Designing a nanobody against YchJ

A protein surface that mixes hydrocarbon, polar and charged side chains poses an awkward chemical problem: a binder must displace water from it while compensating for the hydrogen bonds that water provided. The surface here belongs to the UPF0225 protein YchJ from Methylophaga frappieri, and the binder is a nanobody. Every structure and outcome below is a computational prediction, with no experiment to confirm it.

The target sequence, which may represent a single domain: MATQLMRARYSAFTLGKIDFLLQTLHPDKRQPDDREHLETICATTTWLGLTILANTQQTDTASVEFVAFYDDSPLGQLHERSQFTYETGLWFYRDGLILPPVSLPRNAVCLCGSGLKFKRCHGR

The starting nanobody: QVQLVESGGGLVQAGGSLRLSCAASGFIGRILIMHWYRQAPGKEREWVAAIRSSGGSTHYADSVKGRFTISRDNAKNTVYLQMNSLKPEDTAVYYCNVYSLKNPDRLGEYWGQGTQVTVSS

Folding the sequences together gives this model.
């Protein structure tokens, strides 16, 4: 399913698994300098968590809206609605629309997985 | 619309100081790396300094190390170049350069129009 691919690609970003990211990018969206871009993104970003906000799936297409958080001050967010296609038994990521940041409650548990409330972790 | 606007250039005596600013606007995606470059008349554009968004690490060309300081204000989405102990060889047009996230897999590169710095002897 497309949400499973989205989660796997998020994990690949956190672990710097560039080959997986290249392989799961749809061939029509690949460019010669993709590796350099992905390496730079992974090298400059410490990801803190992923939350899937919405998922719409048809037979051969899917849209997944998510927010991914990264370590920055103030707390970094990548809020995106991503497009996926199912072809030859495999899901591929195509592209996405970057959306404005979501609001976070101060007293909620921080999304970094520390167990701390947001106000005591990435919300201070 | 994405814009990078440099300011703070001008004429200064050798040994003097200037502070350049680059205000970034219209970016929806994350700004990852901000640079300053310069180009003197008849020369190739050369890298001067860089600052990363995450972690805030800074890097400098050998020719400016110890004299120039790059910094940023995330709230204003602005990068600065504090230039001290200026020399005539620092005379150039200074350009702001930004890499920002265009989508999860790709960066966009953007350039400002430049600001002139002239250091008289």
């Amino acid at each position: 399913m497309a949400t499973q691919l989205m989660r796997a690609r998020y994990s690949a970003f956190t672990l710097g698994k560039i080959d997986f990211l290249l392989q799961t990018l749809h061939p029509d969206k690949r460019q010669p300098d993709d590796r350099e871009h992905l390496e730079t993104i992974c090298a400059t970003t410490t990801w803190l968590g992923l939350t899937i906000l919405a998922n719409t799936q048809q037979t051969d297409t899917a849209s997944v809206e998510f927010v991914a958080f990264y370590d920055d001050s103030p707390l970094g967010q990548l809020h995106e609605r991503s497009q996926f296609t199912y072809e030859t038994g495999l899901w591929f990521y195509r592209d996405g629309l970057i959306l404005p940041p979501v609001s976070l409650p101060r007293n909620a548990v921080c999304l970094c997985g520390s167990g701390l409330k947001f106000k005591r972790c990435h919300g201070r | 619309q994405v814009q990078l606007v440099e300011s703070g250039g001008g004429l200064v005596q050798a040994g003097g100081s200037l502070r350049l600013s680059c205000a970034a606007s219209g970016f929806i995606g994350r700004i990852l790396i901000m640079h300053w470059y310069r180009q003197a008349p008849g020369k190739e554009r050369e890298w001067v300094a860089a600052i990363r968004s995450s972690g805030g690490s800074t890097h400098y060309a050998d020719s400016v190390k110890g004299r120039f300081t790059i910094s940023r204000d995330n709230a204003k989405n602005t990068v600065y170049l504090q230039m001290n102990s200026l020399k005539p060889e620092d005379t150039a047009v200074y350009y702001c350069n930004v890499y920002s996230l265009k989508n999860p897999d790709r960066l966009g590169e953007y350039w400002g129009q430049g600001t002139q710095v002239t250091v008289s002897s």

Numbering runs sequentially along each chain, not by an antibody scheme. Replacements are always in the nanobody, mostly in or beside its binding loops, CDR1, CDR2 and CDR3. Each candidate is made from the best design so far and compared with it. At first that is the starting nanobody, which cannot be placed reliably on the target.

The first candidate, Pro104Glu/Arg106Phe/Leu107Tyr in CDR3, ranks lower than the start. It trades a positive charge for a negative one and adds aromatic bulk. Neither design has a trustworthy binding position, so contacts cannot explain the difference, and the start is kept.

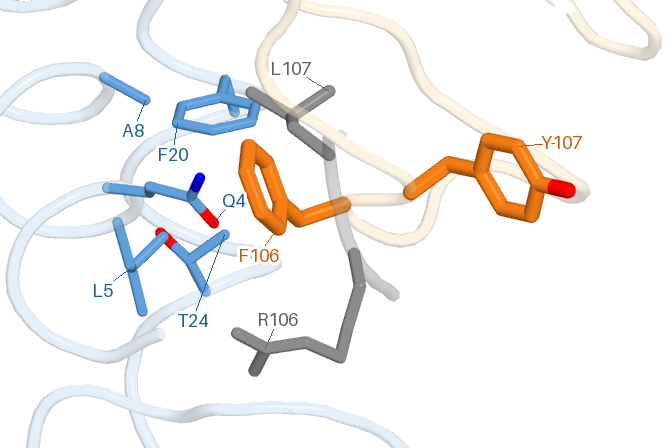
Arg106Phe and Leu107Tyr near the target's Leu5, Phe20 and Thr24, with the old binder overlaid on the new pose; old side chains are gray, new ones orange and target residues blue. Each close-up shows one of several predicted models, with close polar atoms joined by dashes; a bond that most other predictions lack is treated as absent in the text.

Ile33Leu/Pro104Ile, in CDR1 and CDR3, is predicted to stabilize the complex greatly. A well-defined interface appears, with Leu33 against the target's Thr44. Ile104 nestles among the target's Phe13, Phe66, Leu78, Glu80 and Tyr93, and its backbone hydrogen-bonds to Glu80. Isoleucine offers branched hydrocarbon to this largely nonpolar pocket, along with a backbone NH that proline lacks. That makes it the likelier contributor, although the replacements are not tested separately. This becomes the best design so far.

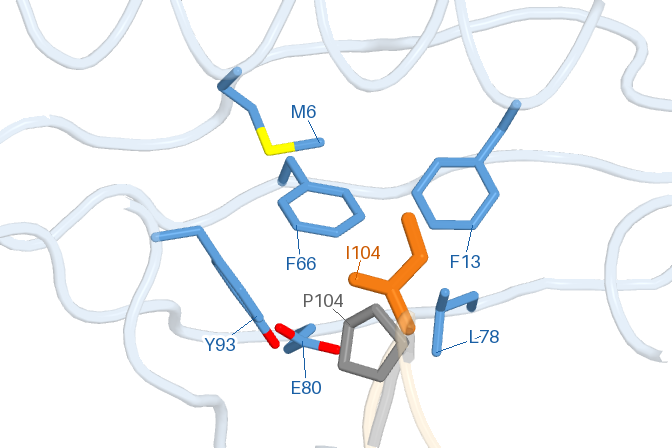
Pro104Ile among the target's Phe13, Phe66, Leu78, Glu80 and Tyr93.

Tyr99Asp/Ser100Lys, at the beginning of CDR3, leaves the ranking essentially unchanged and is not adopted. Neither position holds a lasting contact with the target before or after, which may explain why the charges are tolerated. Farther along the loop, Arg106 loses contacts with the target's Gln31 and His37, while Leu107 gains one with His37.

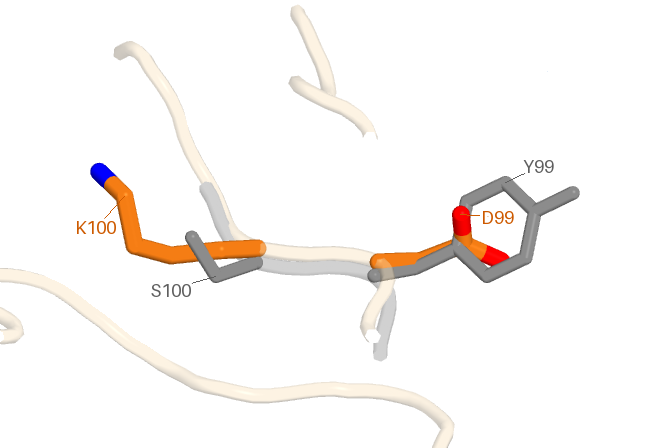
Ser100Lys and Tyr99Asp, with no target residue close enough to draw.

Leu33Thr in CDR1, combined with Arg52Gly/Ser54Gly in CDR2, underperforms in silico. Leu33 and Arg52 both lean against the target's Thr44, and Ser54 hydrogen-bonds to the backbone of its Thr44 and Asp71. The smaller replacements keep none of these contacts. Lost reach, and perhaps a floppier CDR2, could account for the decline, and the candidate is dropped.

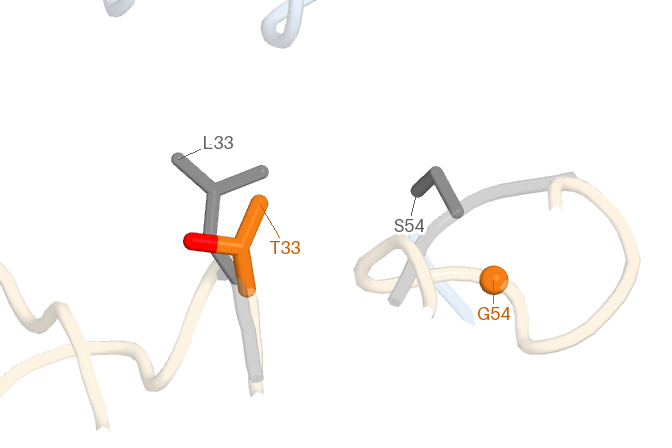
Ser54Gly and Leu33Thr, with the old binder overlaid on the new pose and no target residue near enough to show.

Leu32Asp/Leu107Val, in CDR1 and CDR3, is computed to be strongly unfavorable and is discarded. Leu32 rests on the target's Ile41, whereas Asp32 only grazes its Thr44. The shorter Val107 keeps the target's Ile41 and a backbone hydrogen bond to His37, but no longer reaches Thr40. Hydrogen bonds from the nanobody's Arg30, Ser54 and Asn74 also disappear. A carboxylate is probably a poor substitute for hydrocarbon beside this helix, though either replacement could be responsible.

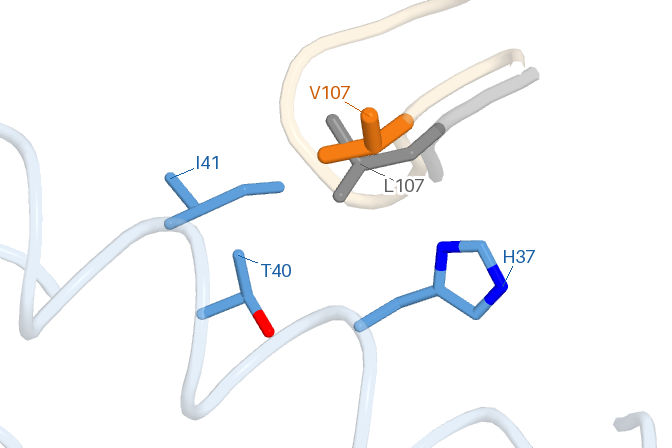
Leu107Val beside the target's His37, Thr40 and Ile41.

With Ile104Leu/Asp105Phe in CDR3, affinity is expected to fall sharply. Leu104 stays in the pocket and keeps the backbone bond to the target's Glu80, gaining Trp47 but losing Tyr93. Its neighbor changes more: Asp105 forms a salt bridge with the target's Arg9 and touches Leu38 and Tyr93, while Phe105 offers only uncharged contact with Leu25 and Tyr93. Depriving that arginine of its partner is a plausible cause, and neither replacement is kept.

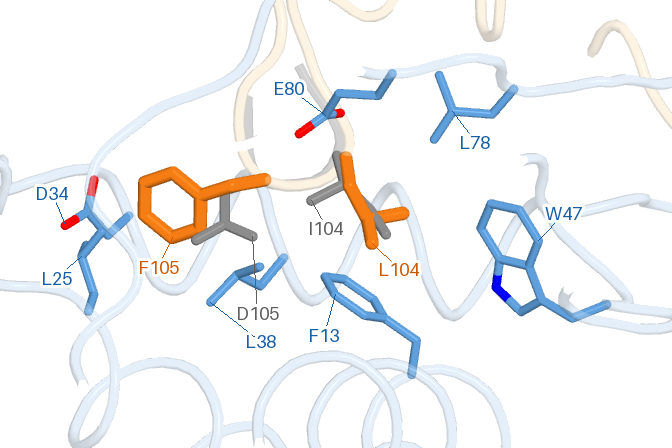
Ile104Leu and Asp105Phe amid the target's Phe13, Leu25, Leu38, Trp47 and Leu78.

Arg30Gly/Ile104Gly, in CDR1 and CDR3, ranks far lower and is set aside. Arg30 ordinarily hydrogen-bonds to the target's Thr45 and the backbone of Thr44, and lies along Tyr70, while Ile104 fills the pocket. Glycine has no side chain for either job, and the complex no longer takes a dependable shape. The two losses cannot be weighed separately.

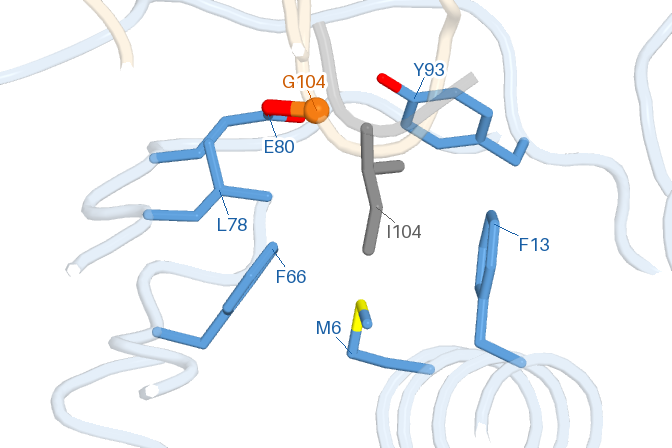
Ile104Gly with the target's Met6, Phe13, Phe66, Leu78 and Tyr93.

The CDR3 candidate Asn103Leu/Asp105Leu is predicted to destabilize the complex severely and goes no further. It removes the asparagine touching the target's Gly96 and the aspartate paired with its Arg9, and the binding position becomes uncertain. Leucine is close to aspartate in shape but uncharged, so the result fits a need for polar chemistry beside that arginine.

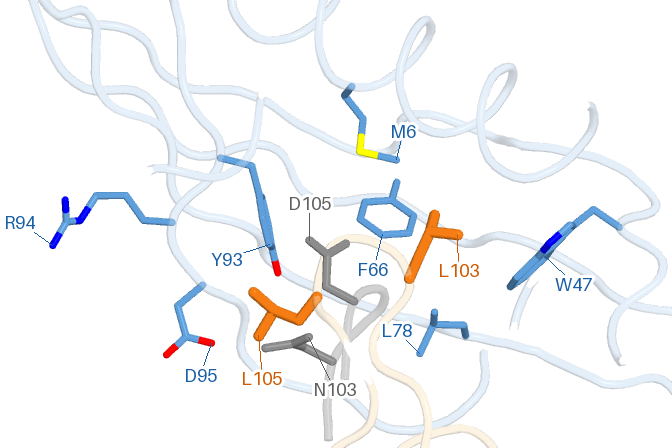
Asp105Leu and Asn103Leu near the target's Met6, Trp47, Phe66, Tyr93 and Asp95.

Arg30Phe/Arg106Leu, in CDR1 and CDR3, underperforms by a wide margin in silico. In the best design so far, Arg106 forms salt bridges with the target's Asp33 and Asp34 and hydrogen bonds with its Gln31 and His37. Leucine can supply none of these, nor can phenylalanine reproduce the side-chain hydrogen bonding of Arg30. No credible arrangement emerges, and both arginines are retained.

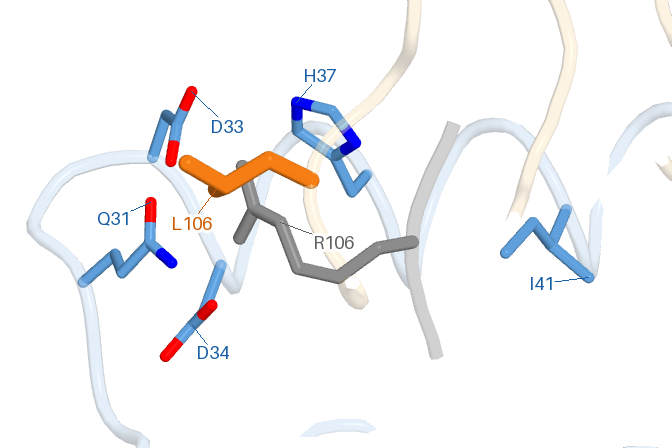
Arg106Leu near the target's Gln31, Asp33, Asp34 and His37, with the variant overlaid on the earlier pose.

Arg52Tyr/Ser54Glu/Lys102Phe, spanning CDR2 and CDR3, is computed to be highly unfavorable. It replaces Arg52 at the target's Thr44, the small hydrogen-bonding Ser54, and Lys102, which merely brushes the target's Gly96 and Ile98. Glu54 might be repelled by the target's Asp71 and Asp72, but without a reliable model of the new complex that remains a guess. The candidate is rejected.

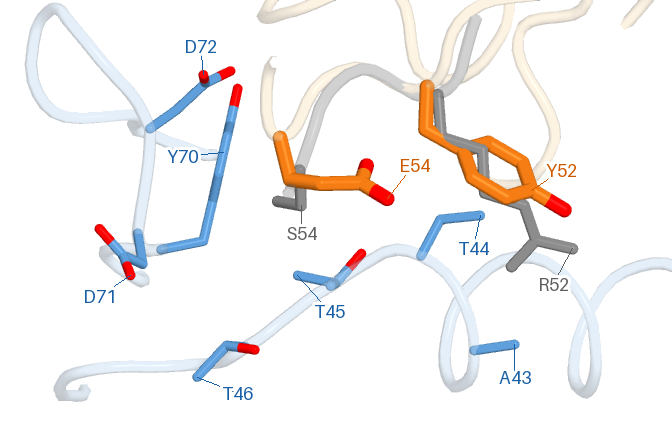
Ser54Glu and Arg52Tyr near the target's Thr44, Tyr70, Asp71 and Asp72, with the variant overlaid on the earlier pose.

For Ile28Thr/Ser53Arg, in CDR1 and CDR2, predicted affinity hardly moves. Arg53 turns the serine's hydrogen bond with the target's Asp72 into a salt bridge. Meanwhile, Thr28 gives up most of the isoleucine's contact with the target's Ile98 and Leu99, and the nanobody's Ser54 and Asn74 each lose a hydrogen bond. Gains and losses may cancel, and the best design so far stands.

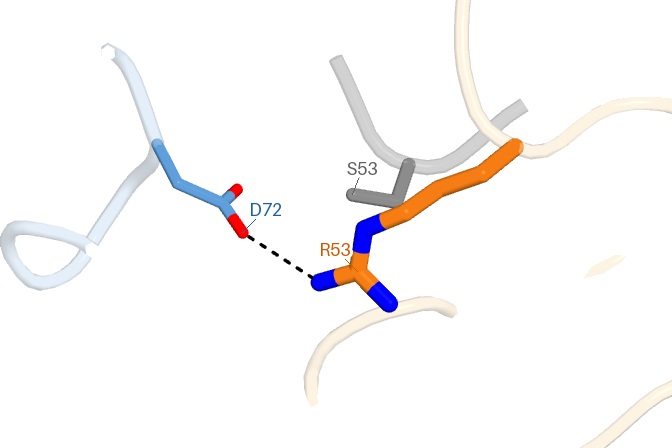
Ser53Arg beside the target's Asp72.

Leu33Tyr/Ile104Met, in CDR1 and CDR3, is computed to be roughly neutral and is not carried forward. Tyr33 leaves the target's Thr44 and just skims Thr40. Met104 keeps the target's Phe13, Phe66 and Leu78 and the backbone bond to Glu80, and reaches Tyr10 and Trp47 while losing Tyr93. The pocket appears to accept a flexible nonpolar chain as well as a branched one.

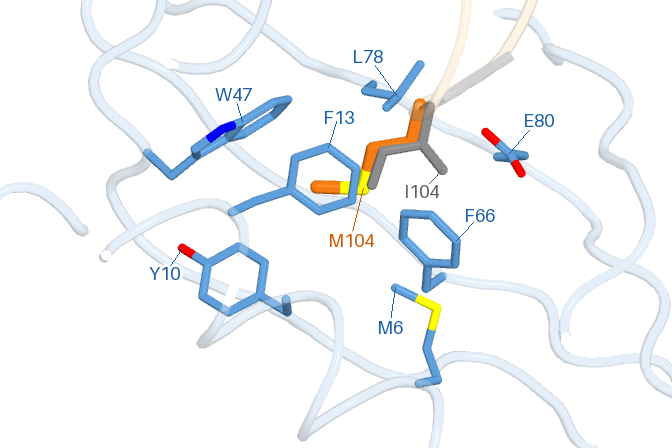
Ile104Met among the target's Tyr10, Phe13, Trp47, Phe66 and Leu78.

Gly29Ser/Ser53Arg/Ser57Thr, across CDR1 and CDR2, ranks higher. Where Gly29 scarcely meets the target's Ile98, Ser29 touches its Leu78 and hydrogen-bonds to the backbone of Gln77. Arg53 again pairs with the target's Asp72, and position 57 stays out of contact. The nanobody's Phe27 also gains the target's Leu99 and Pro100. Since Ser53Arg brought no net gain alongside Ile28Thr, the benefit may come from CDR1 or from the combination. All three replacements enter the best design so far.

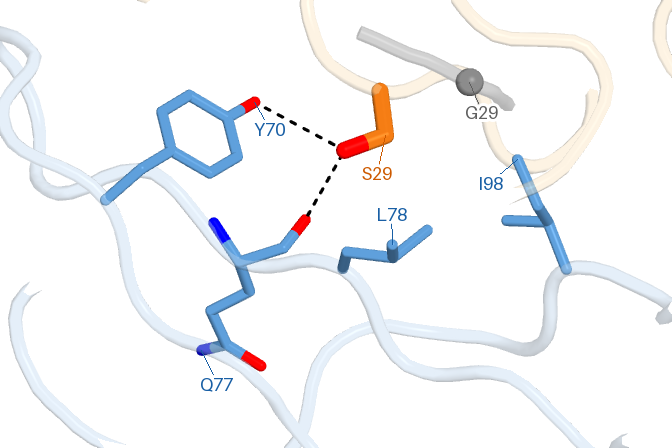
Gly29Ser near the target's Tyr70, Gln77, Leu78 and Ile98.

Asp105Val/Arg106Thr/Leu107Ala in CDR3 is expected to reduce affinity drastically. It removes the charges that pair with the target's Arg9, Asp33 and Asp34, and trims the leucine covering its Thr40 and Ile41. The nanobody can no longer be positioned with confidence, which suggests that this stretch acts as an anchor. The original residues stay.

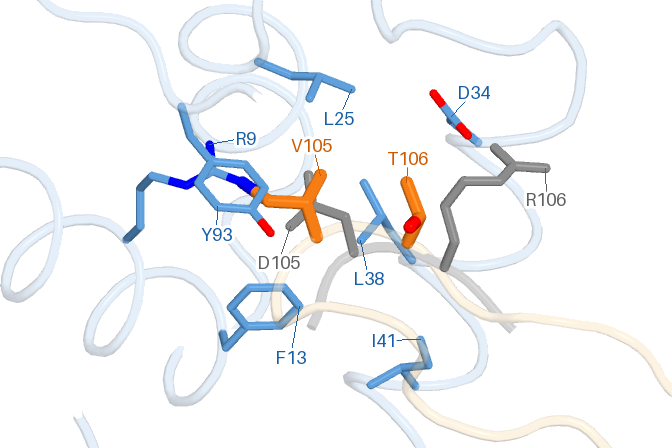
Asp105Val and Arg106Thr near the target's Arg9, Asp34, Leu38 and Tyr93.

Phe27Val/Asp105Asn/Leu107Met, in CDR1 and CDR3, underperforms in silico and is passed over. Val27 loses the phenylalanine's hold on the target's Leu99, Pro100 and Pro101. Asn105 still reaches the target's Arg9, but through a hydrogen bond instead of a salt bridge, while Met107 preserves the leucine's contacts. The missing ring and the missing charge are both reasonable suspects.

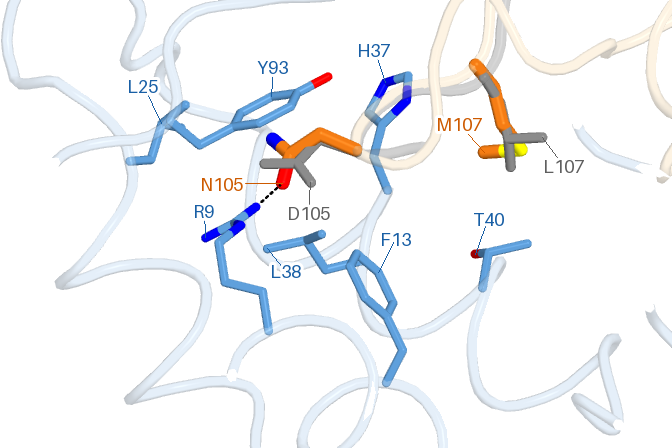
Asp105Asn and Leu107Met with the target's Arg9, His37, Leu38, Thr40 and Tyr93.

Arg30Tyr/Arg106Gly/Leu107Phe, again in CDR1 and CDR3, is predicted to destabilize the complex. Tyr30 maintains hydrogen bonds to the target's Thr44, Thr45 and Tyr70, and Phe107 still covers its Thr40 and Ile41. Gly106, however, abandons the salt bridges to the target's Asp33 and Asp34 and the hydrogen bonds to Gln31 and His37. That is the likeliest cost, and the candidate is not kept.

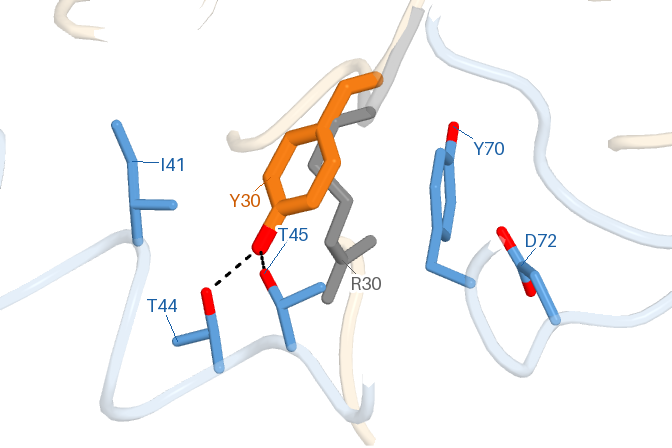
Arg30Tyr beside the target's Thr44, Thr45 and Tyr70.

Arg52Ile/Gly55Ser/Ser100Lys, in CDR2 and CDR3, outperforms the best design so far in silico. By this stage Arg52 has no persistent target contact, whereas Ile52 settles against the target's Thr44, whose methyl group suits a hydrocarbon neighbor. Positions 55 and 100 remain out of contact. In CDR1, Arg30 gains the target's Leu78 and Ile98 and Leu32 gains Tyr70, while Phe27 and Ser29 lose contacts. Ile52 offers the most direct explanation, though it is not isolated, and all three replacements are carried forward.

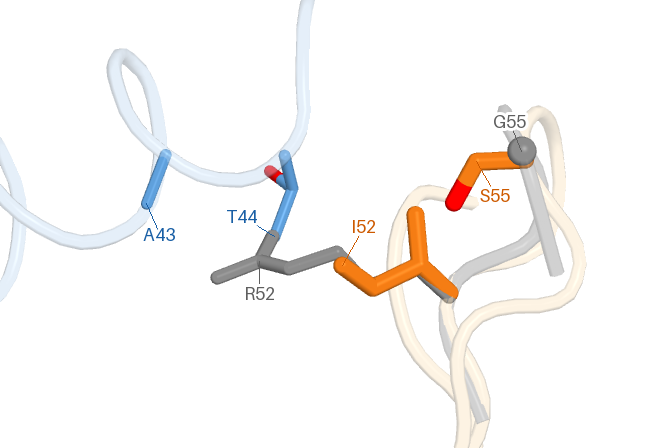
Arg52Ile and Gly55Ser near the target's Ala43 and Thr44, with the old binder overlaid on the new pose.

That candidate is the best overall, ranking far higher than the start and giving a confidently modelled interface. It carries Gly29Ser/Ile33Leu/Arg52Ile/Ser53Arg/Gly55Ser/Ser57Thr/Ser100Lys/Pro104Ile.

Its sequence: QVQLVESGGGLVQAGGSLRLSCAASGFISRILLMHWYRQAPGKEREWVAAIIRSSGTTHYADSVKGRFTISRDNAKNTVYLQMNSLKPEDTAVYYCNVYKLKNIDRLGEYWGQGTQVTVSS

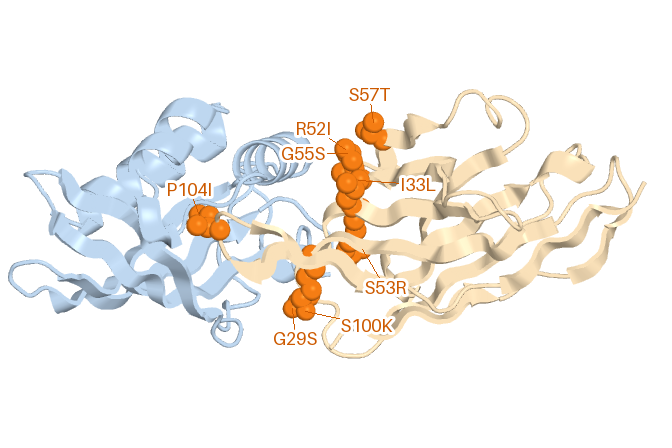
The final complex, with the target pale blue, the nanobody pale orange and side chains that differ from the start as orange spheres.

For this target, the predictions favor an interface built around CDR3 positions 104 to 107. Position 104 suits a nonpolar side chain, isoleucine or apparently methionine, in the pocket lined by the target's Phe13, Phe66 and Leu78, with a backbone hydrogen bond to Glu80. Position 105 favors aspartate opposite the target's Arg9, and position 106 arginine opposite its Asp33 and Asp34. At 107, leucine is large enough to cover the target's Thr40 and Ile41.

Around that core, the favored design sets Arg30 against the target's Leu78 and Ile98, Leu32 against its Tyr70, Ile52 against its Thr44 and Arg53 opposite its Asp72. Because replacements always come in groups, these individual preferences are inferences. The predictions argue against proline or glycine at 104, removing either charge at 105 or 106, shortening 107, and placing acidic side chains at 32 or 54.